Designing an antibody against a phage virion structural protein

Our target is a virion structural protein, or possibly one domain of it, from an unclassified member of the Caudoviricetes, the tailed phages.

Here is its sequence: MAITIPYTRLASFKNLDKNLRWGQAFHSHMELHKITNPEDKEWCDKLWNADDRTAADLLASVVDYNN

And here is our starting antibody Fv: VH: QVQLQESGPGLVKPSETLSLTCTVSGGSINSKKEAWGWIRQPPGKGLEWIGSIYYNRQTNYNPSLKSRVTISVDTSKNQFSLKMNSMTAADTAVYYCARIKLMFFIGINLRLLGYLDYWGQGTLVTVSS VL: QSALTQPPSVSGAPGQRVAISCTGSSALIGDDAGAHWYQQLPRTAPKLLIYGNSKRPSGVPDRFSGSQSGTSASLVITGLQPEDEADYFCQSLDINTNLPVFGTGTKVTVL

Folding the sequences together gives this model.
Amino acid sequence: MAITIPYTRLASFKNLDKNLRWGQAFHSHMELHKITNPEDKEWCDKLWNADDRTAADLLASVVDYNN
Amino acid sequence: QVQLQESGPGLVKPSETLSLTCTVSGGSINSKKEAWGWIRQPPGKGLEWIGSIYYNRQTNYNPSLKSRVTISVDTSKNQFSLKMNSMTAADTAVYYCARIKLMFFIGINLRLLGYLDYWGQGTLVTVSS
Amino acid sequence: QSALTQPPSVSGAPGQRVAISCTGSSALIGDDAGAHWYQQLPRTAPKLLIYGNSKRPSGVPDRFSGSQSGTSASLVITGLQPEDEADYFCQSLDINTNLPVFGTGTKVTVL
């Protein structure tokens, strides 16, 4: 898996859409639907389908803490 | 269960370099869910974070110490290390290594938890002629 | 400059309740999960006591509890025991920099 999410993008993001789970809102914000690489797409699909607890766990493996 | 143990010299001469190693057992230093940190405590005083190293070998250092600190990892020995240049008497302290748990919490906002769930026993480093 | 301020000391008799405050900026204390607490018994390493404002690791008695309101977090010890005499530190991670920040420390004395 090569997807990497800058910490600053996570820290500045707020879910303002009450109709979306956090993972869906962030997926849309980052336009993850445009990811076509199979390994990265699997992670993106998992994020879309995740509840908030699962979304938090998924983030732990992809964050770049220096950015 | 995870255990951390500091090793290195207890006495360092002024202007010389401190070199400490933390050996991790019962867990892998390569986990993406943890970072590894060094903390010090001068006698009778509070805790000061020195720096942390992440799974991708990125480092985050205390800005007041950054110019003289290097943290590194030896994967083959499951160890991480601290080097601190230009030691002075003010650097006399107990030095701790610790595991930093990297956990996100999603409420209204996303928050990174960075708490230290395992600590080494600590090693006293005295800077004296 | 980020700082977490605690009272220098608190005291109580055995069986009583003590509370320790930890106050900082909203970058340090300002949401549901930001404050962590450590107990340091004399001449020992710190030990994790509370994380995420209120969660207890396995093995920590439920007489230790934590909470957060505004830019202040609190550690409460009920049923105070002689072995609770120690230094207590709060800690958070600055939301903007990922820098760990420790509180100034509080000595708990059991009378």
């Amino acid at each position: 898996m090569a997807i990497t999410i800058p910490y600053t993008r996570l820290a500045s993001f707020k879910n303002l859409d009450k109709n979306l789970r956090w993972g869906q809102a962030f997926h849309s914000h980052m336009e993850l639907h445009k990811i076509t690489n199979p390994e990265d797409k699997e992670w993106c699909d998992k994020l879309w389908n995740a509840d908030d607890r699962t979304a938090a766990d998924l983030l732990a493996s992809v964050v770049d803490y220096n950015n | 269960q995870v255990q951390l143990q500091e090793s290195g010299p207890g006495l360092v001469k002024p202007s010389e370099t401190l070199s400490l190693t933390c050996t991790v057992s019962g867990g892998s230093i390569n986990s993406k869910k943890e970072a590894w940190g060094w903390i010090r405590q001068p006698p009778g005083k509070g805790l000061e974070w020195i720096g942390s190293i992440y799974y991708n070998r990125q480092t985050n250092y205390n800005p007041s110490l950054k110019s003289r600190v290097t943290i590194s990892v030896d994967t083959s020995k499951n160890q991480f290390s601290l080097k601190m240049n230009s030691m002075t008497a003010a650097d006399t302290a107990v030095y701790y290594c610790a595991r930093i748990k990297l956990m996100f919490f999603i409420g209204i906002n996303l928050r990174l938890l960075g708490y230290l769930d395992y600590w080494g026993q600590g090693t006293l480093v005295t800077v004296s002629s | 400059q980020s700082a977490l301020t605690q009272p220098p000391s608190v005291s109580g008799a055995p069986g009583q309740r003590v509370a320790i405050s930890c106050t900082g900026s909203s970058a340090l204390i300002g949401d549901d999960a930001g404050a962590h607490w450590y107990q340091q018994l004399p001449r020992t390493a710190p030990k994790l006591l509370i994380y995420g404002n209120s969660k207890r690791p396995s093995g920590v008695p439920d007489r230790f509890s934590g909470s957060q309101s505004g830019t202040s977090a609190s550690l409460v010890i009920t049923g105070l025991q002689p072995e609770d005499e120690a230094d207590y530190f709060c800690q958070s991670l600055d939301i903007n920099t990922n820098l760990p920040v420790f509180g100034t420390g509080t000595k708990v004395t059991v009378l």

The target's site combines helical residues, including Tyr7, Leu10, Trp22, Asp52, Ala56 and Leu59, with a loop around Lys14 and a tail from Val63 to Asn67. Binder residues carry HC or LC, for heavy or light chain, and unlabelled residues are the target's. Numbering is sequential along each chain. Every structure and binding outcome here is computed, and none is measured.

1. We begin with HC Ile108Gly, in the third heavy-chain loop. Predicted affinity, with the starting design as reference, increases, so we keep the replacement. The isoleucine has no lasting contact, whereas glycine just reaches the target's Trp22 and Asp52, and the antibody shifts its position. Removing an unused side chain may let the loop settle more comfortably.

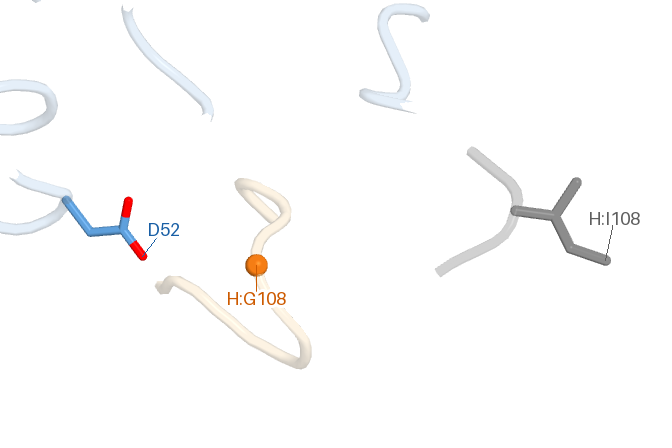
HC Ile108Gly near target Asp52, with the old binder laid onto the new pose, the old residue gray, the new one orange and the target blue. Only one of the repeated predictions is pictured each time, with dashes for its possible hydrogen bonds; the text goes by what most predictions agree on, which may be fewer bonds.

2. If the binder undergoes HC Asn60Val, HC Leu112Ile and LC Asp31Glu, its complex is predicted to form more readily. All three carry forward. HC Val60 rests against target Tyr65, which the asparagine only grazes. HC Ile112 keeps leucine's contacts with Tyr7, Leu10 and Ala11, and LC position 31 stays unengaged. Added nonpolar packing is a plausible cause, but we cannot separate the replacements.

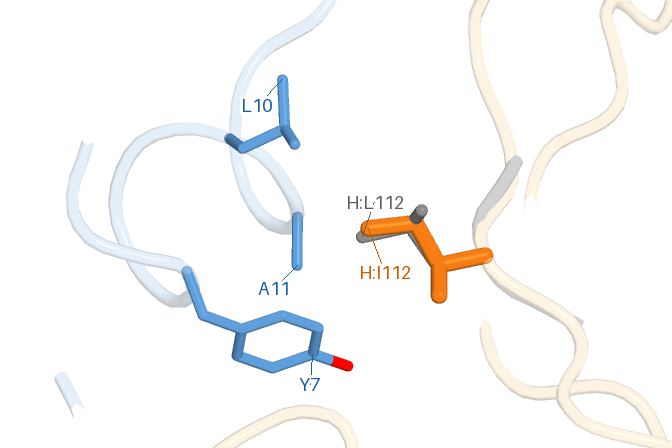
HC Leu112Ile beside target Tyr7, Leu10 and Ala11.

3. We set HC Met103Lys, HC Phe105Ile, HC Gly107Asp and LC Asp32Met against the best design so far, and modelled binding is superior. We keep all four. HC position 103 leaves target Ala56 and Leu59, HC position 105 leaves Trp22 and Asp52, and HC Asp107 approaches the similarly charged Asp52. LC position 32 trades a salt bridge with Lys14 for packing against Ala11. These contacts hardly explain the gain, which may come from an accompanying shift that brings HC Phe104 onto Leu10.

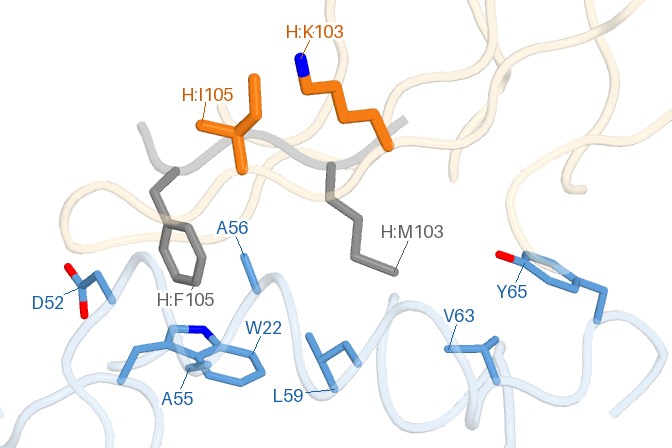
HC Met103Lys and HC Phe105Ile with target Trp22, Asp52, Ala56 and Leu59.

4. Following HC Ile105Val, the binder is expected to bind about as tightly as the best design so far, so isoleucine stays. Neither side chain holds a contact with the target, which probably explains why trimming one carbon matters little.

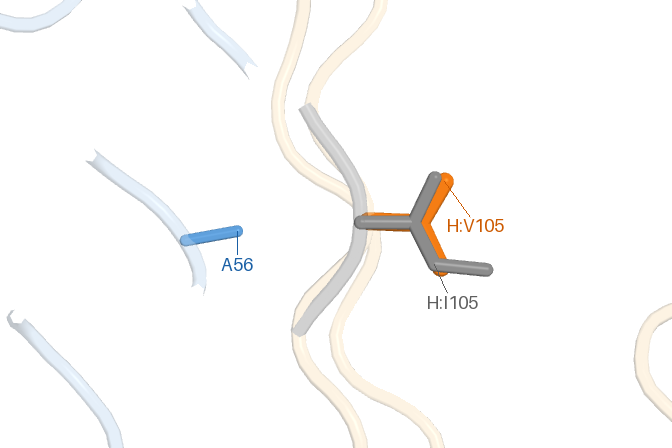
HC Ile105Val near target Ala56.

5. Our model estimates that HC Tyr55Asn, HC Leu110His and LC Asp94Glu together greatly diminish binding, and we drop them. Histidine keeps leucine's packing against target Leu10 and Trp22, hydrogen-bonds to both and reaches Phe13. But HC position 55 loses its glancing contacts with Ser61 and Val63, and HC Phe104 leaves Ala60 and Val63. LC position 94 still skims Tyr7. New hydrogen bonds may not repay lost packing and the burial of a polar ring.

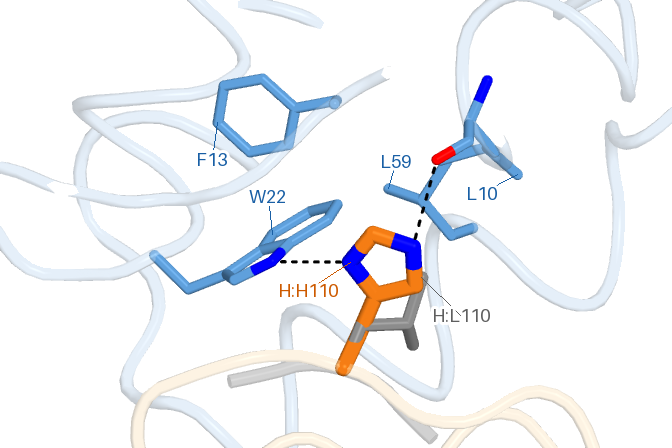
HC Leu110His among target Leu10, Phe13, Trp22 and Leu59.

6. With HC Ile106Arg and LC Ile95Ala, predicted affinity falls far below that of the best design so far. Neither is kept. Beforehand, HC Ile106 nestles against target Trp22, Asp52, Ala55 and Ala56, and the LC Ile95 backbone hydrogen-bonds to Tyr7. Afterwards, the antibody cannot be placed reliably. A long, charged arginine probably suits this largely nonpolar patch poorly, although the alanine may contribute.

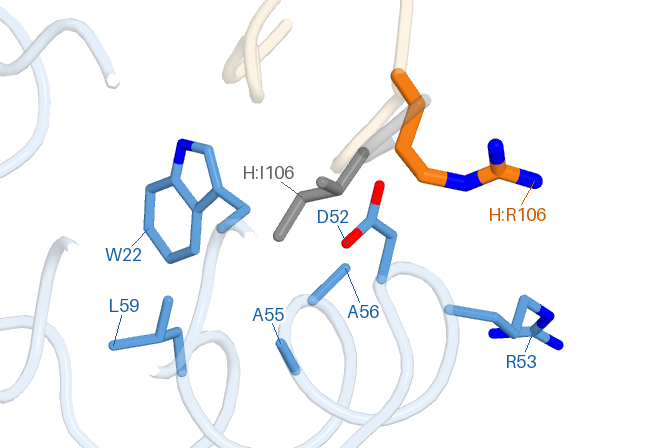
HC Ile106Arg with target Trp22, Asp52, Ala55 and Ala56.

7. If the binder takes HC Ile105Arg and HC Leu110Met, its complex is expected to form less readily, so we leave both behind. HC position 105 remains off the target, and methionine meets Leu10 and Trp22 just as leucine does. The contacts do not explain the decline.

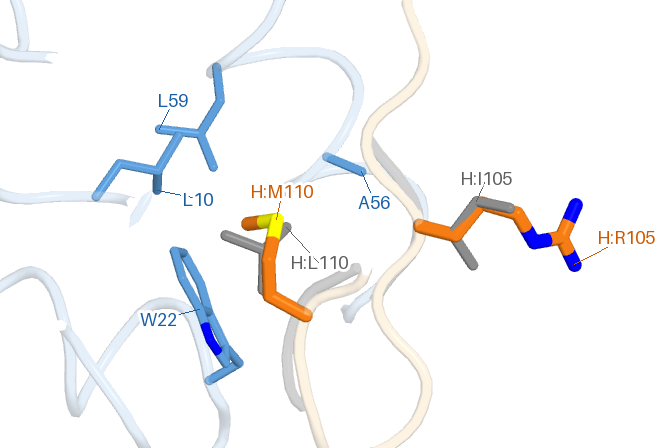
HC Leu110Met and HC Ile105Arg with target Leu10, Trp22, Ala56 and Leu59.

8. We compare HC Leu102Ile, HC Ile106Lys and HC Leu110Ala with the best design so far, and computed binding is far inferior. We discard them. The original side chains cover target Tyr65, the patch around Ala55, and Leu10 with Trp22, respectively. The variant has no trustworthy arrangement on the target. Adding charge while removing nonpolar bulk plausibly undermines the centre of the interface.

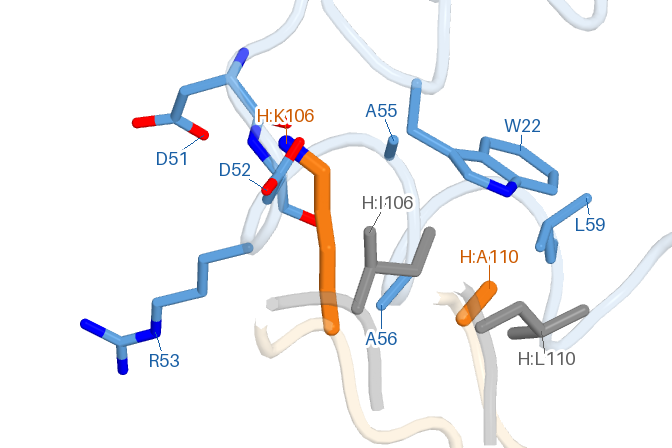
HC Ile106Lys and HC Leu110Ala laid onto the earlier design's pose, with target Trp22, Asp52, Ala55, Ala56 and Leu59.

9. Following HC Gly114Met, the binder is predicted to hold the target about as tightly as the best design so far, which stays unchanged. Neither glycine nor methionine makes a lasting contact here, so the added side chain seems to go unused.

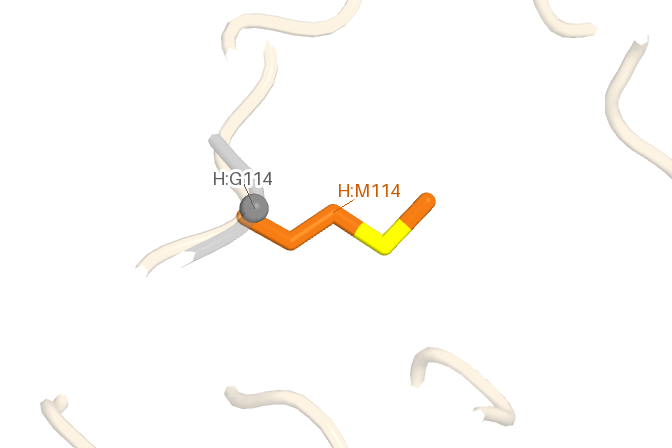
HC Gly114Met, with no target residue close enough to draw.

10. Our model estimates that HC Tyr54Met, HC Phe104Leu, LC Glu31Asp and LC Asn98Leu leave binding essentially unchanged, and we adopt none. HC Leu104 retains target Leu10 and Leu59 but gives up Ala56, Ala60 and Val63, and the shorter LC Asp31 loses a salt bridge to Lys14. HC Met54 still lies against Tyr65, while LC Leu98 keeps Tyr7 and adds Tyr65. Gains and losses may cancel.

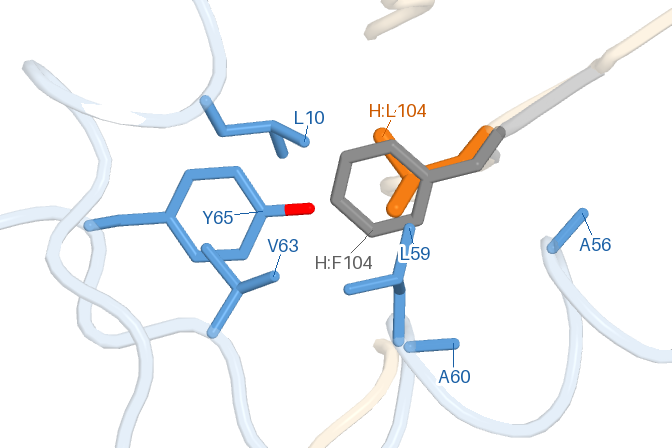
HC Phe104Leu with target Leu10, Ala56, Leu59, Ala60 and Val63.

11. After HC Glu34Asp, HC Val60Leu, LC Met32Gln and LC Pro100Leu, predicted affinity is roughly maintained, and the best design so far stands. LC position 32 exchanges packing against target Ala11 for a hydrogen bond to its backbone, perhaps an even trade. HC position 60 loses only a faint contact with Asn66, and the other two positions remain uninvolved.

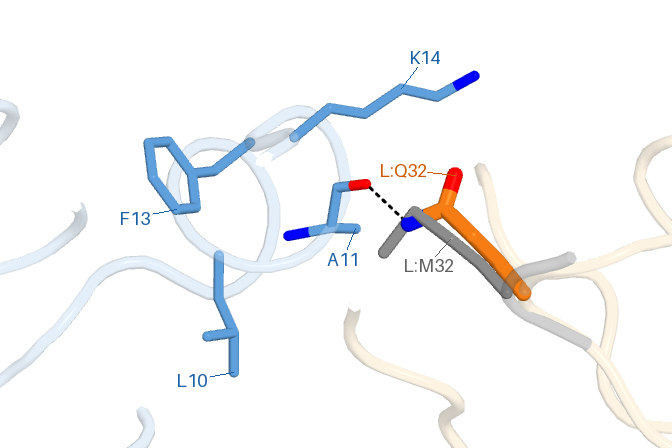
LC Met32Gln beside target Leu10, Ala11, Phe13 and Lys14.

12. If the binder undergoes HC Gly114Met and LC Leu93Asn, its complex is predicted to form more readily, and both carry forward. Neither position engages the target beforehand. Now methionine lies against Tyr7 and Tyr65, and asparagine brushes Tyr7. Remember that this methionine alone makes little difference in design 9. The light-chain replacement may help it reach the aromatic rings, though we never see the asparagine alone.

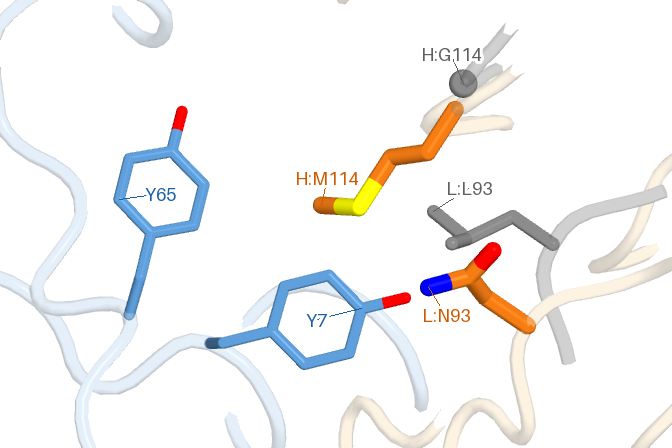
HC Gly114Met and LC Leu93Asn with target Tyr7 and Tyr65.

13. Set against the best design so far, the HC Tyr54Ile and HC Val60Ser variant shows inferior modelled binding, and we put it aside. Tyrosine packs against target Tyr65, which isoleucine scarcely reaches, and serine loses valine's contact with Asn67. These smaller side chains probably leave the target's tail less well supported.

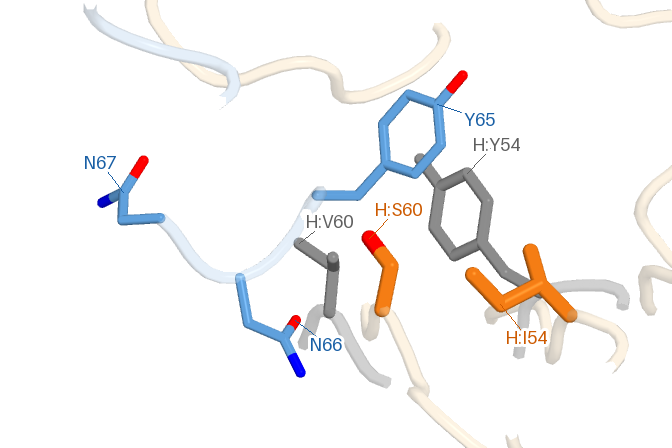
HC Val60Ser and HC Tyr54Ile beside target Tyr65, Asn66 and Asn67.

14. Following LC Asn93Met, LC Thr97Leu and LC Asn98Asp, the binder is expected to bind less tightly, so none stays. LC Met93 makes fuller contact with target Tyr7, but LC Leu97 loses light contacts with Thr8 and Asn67. LC Asp98 keeps Tyr7 while losing the hydrogen bond to the Tyr65 backbone. Aspartate lacks asparagine's side-chain donor, which may be part of the cost.

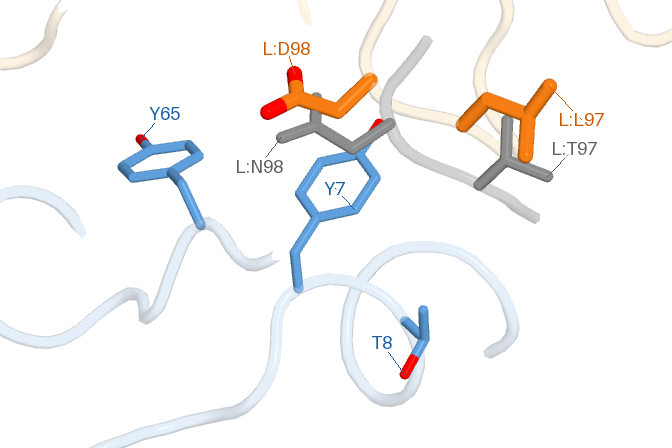
LC Asn98Asp and LC Thr97Leu with target Tyr7, Thr8 and Tyr65.

15. Our model estimates that HC Asn56Ile diminishes binding, so asparagine remains. It only grazes target Val63 and Tyr65, and isoleucine loses even that. Next door, HC Tyr55 loses its hydrogen bond to the Ala60 backbone, suggesting that the asparagine helps shape the second heavy-chain loop.

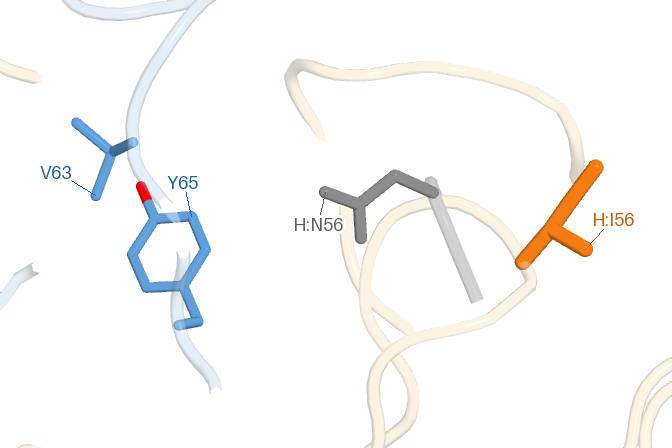
HC Asn56Ile near target Val63 and Tyr65.

Our best design overall is design 12, with a confidently modelled interface and far better predicted binding than the start. It carries HC Asn60Val, Met103Lys, Phe105Ile, Gly107Asp, Ile108Gly, Leu112Ile and Gly114Met, together with LC Asp31Glu, Asp32Met and Leu93Asn.

Here is its sequence: VH: QVQLQESGPGLVKPSETLSLTCTVSGGSINSKKEAWGWIRQPPGKGLEWIGSIYYNRQTVYNPSLKSRVTISVDTSKNQFSLKMNSMTAADTAVYYCARIKLKFIIDGNLRILMYLDYWGQGTLVTVSS VL: QSALTQPPSVSGAPGQRVAISCTGSSALIGEMAGAHWYQQLPRTAPKLLIYGNSKRPSGVPDRFSGSQSGTSASLVITGLQPEDEADYFCQSNDINTNLPVFGTGTKVTVL

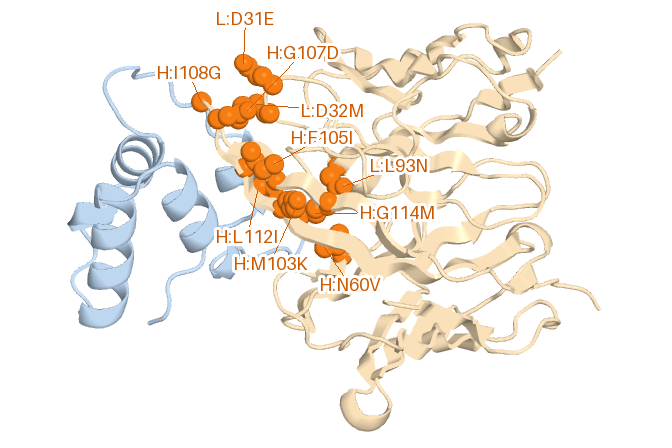
The whole final complex, with the target pale blue, the binder pale orange and side chains that differ from the start as orange spheres.

So what does this target want? The predictions favor a nonpolar face on the third heavy-chain loop: HC Ile106 and HC Leu110 around target Trp22, HC Phe104 against Leu59, and HC Leu102, HC Ile112 and HC Met114 across Tyr7 and Tyr65. They favor pairing that methionine with LC Asn93, and having glycine at HC position 108. Around the edge, they favor a large side chain at HC position 54, valine or leucine at HC position 60, and asparagine at HC position 56. HC Tyr55, HC Gln58 and LC Asn98 supply hydrogen bonds, while the salt bridge from LC Glu31 to Lys14 appears dispensable.

The predictions argue against positive charge at HC position 106, departures from leucine at HC position 110, and smaller side chains along the target's tail. Hold those warnings a little loosely, because each comes from replacements made together.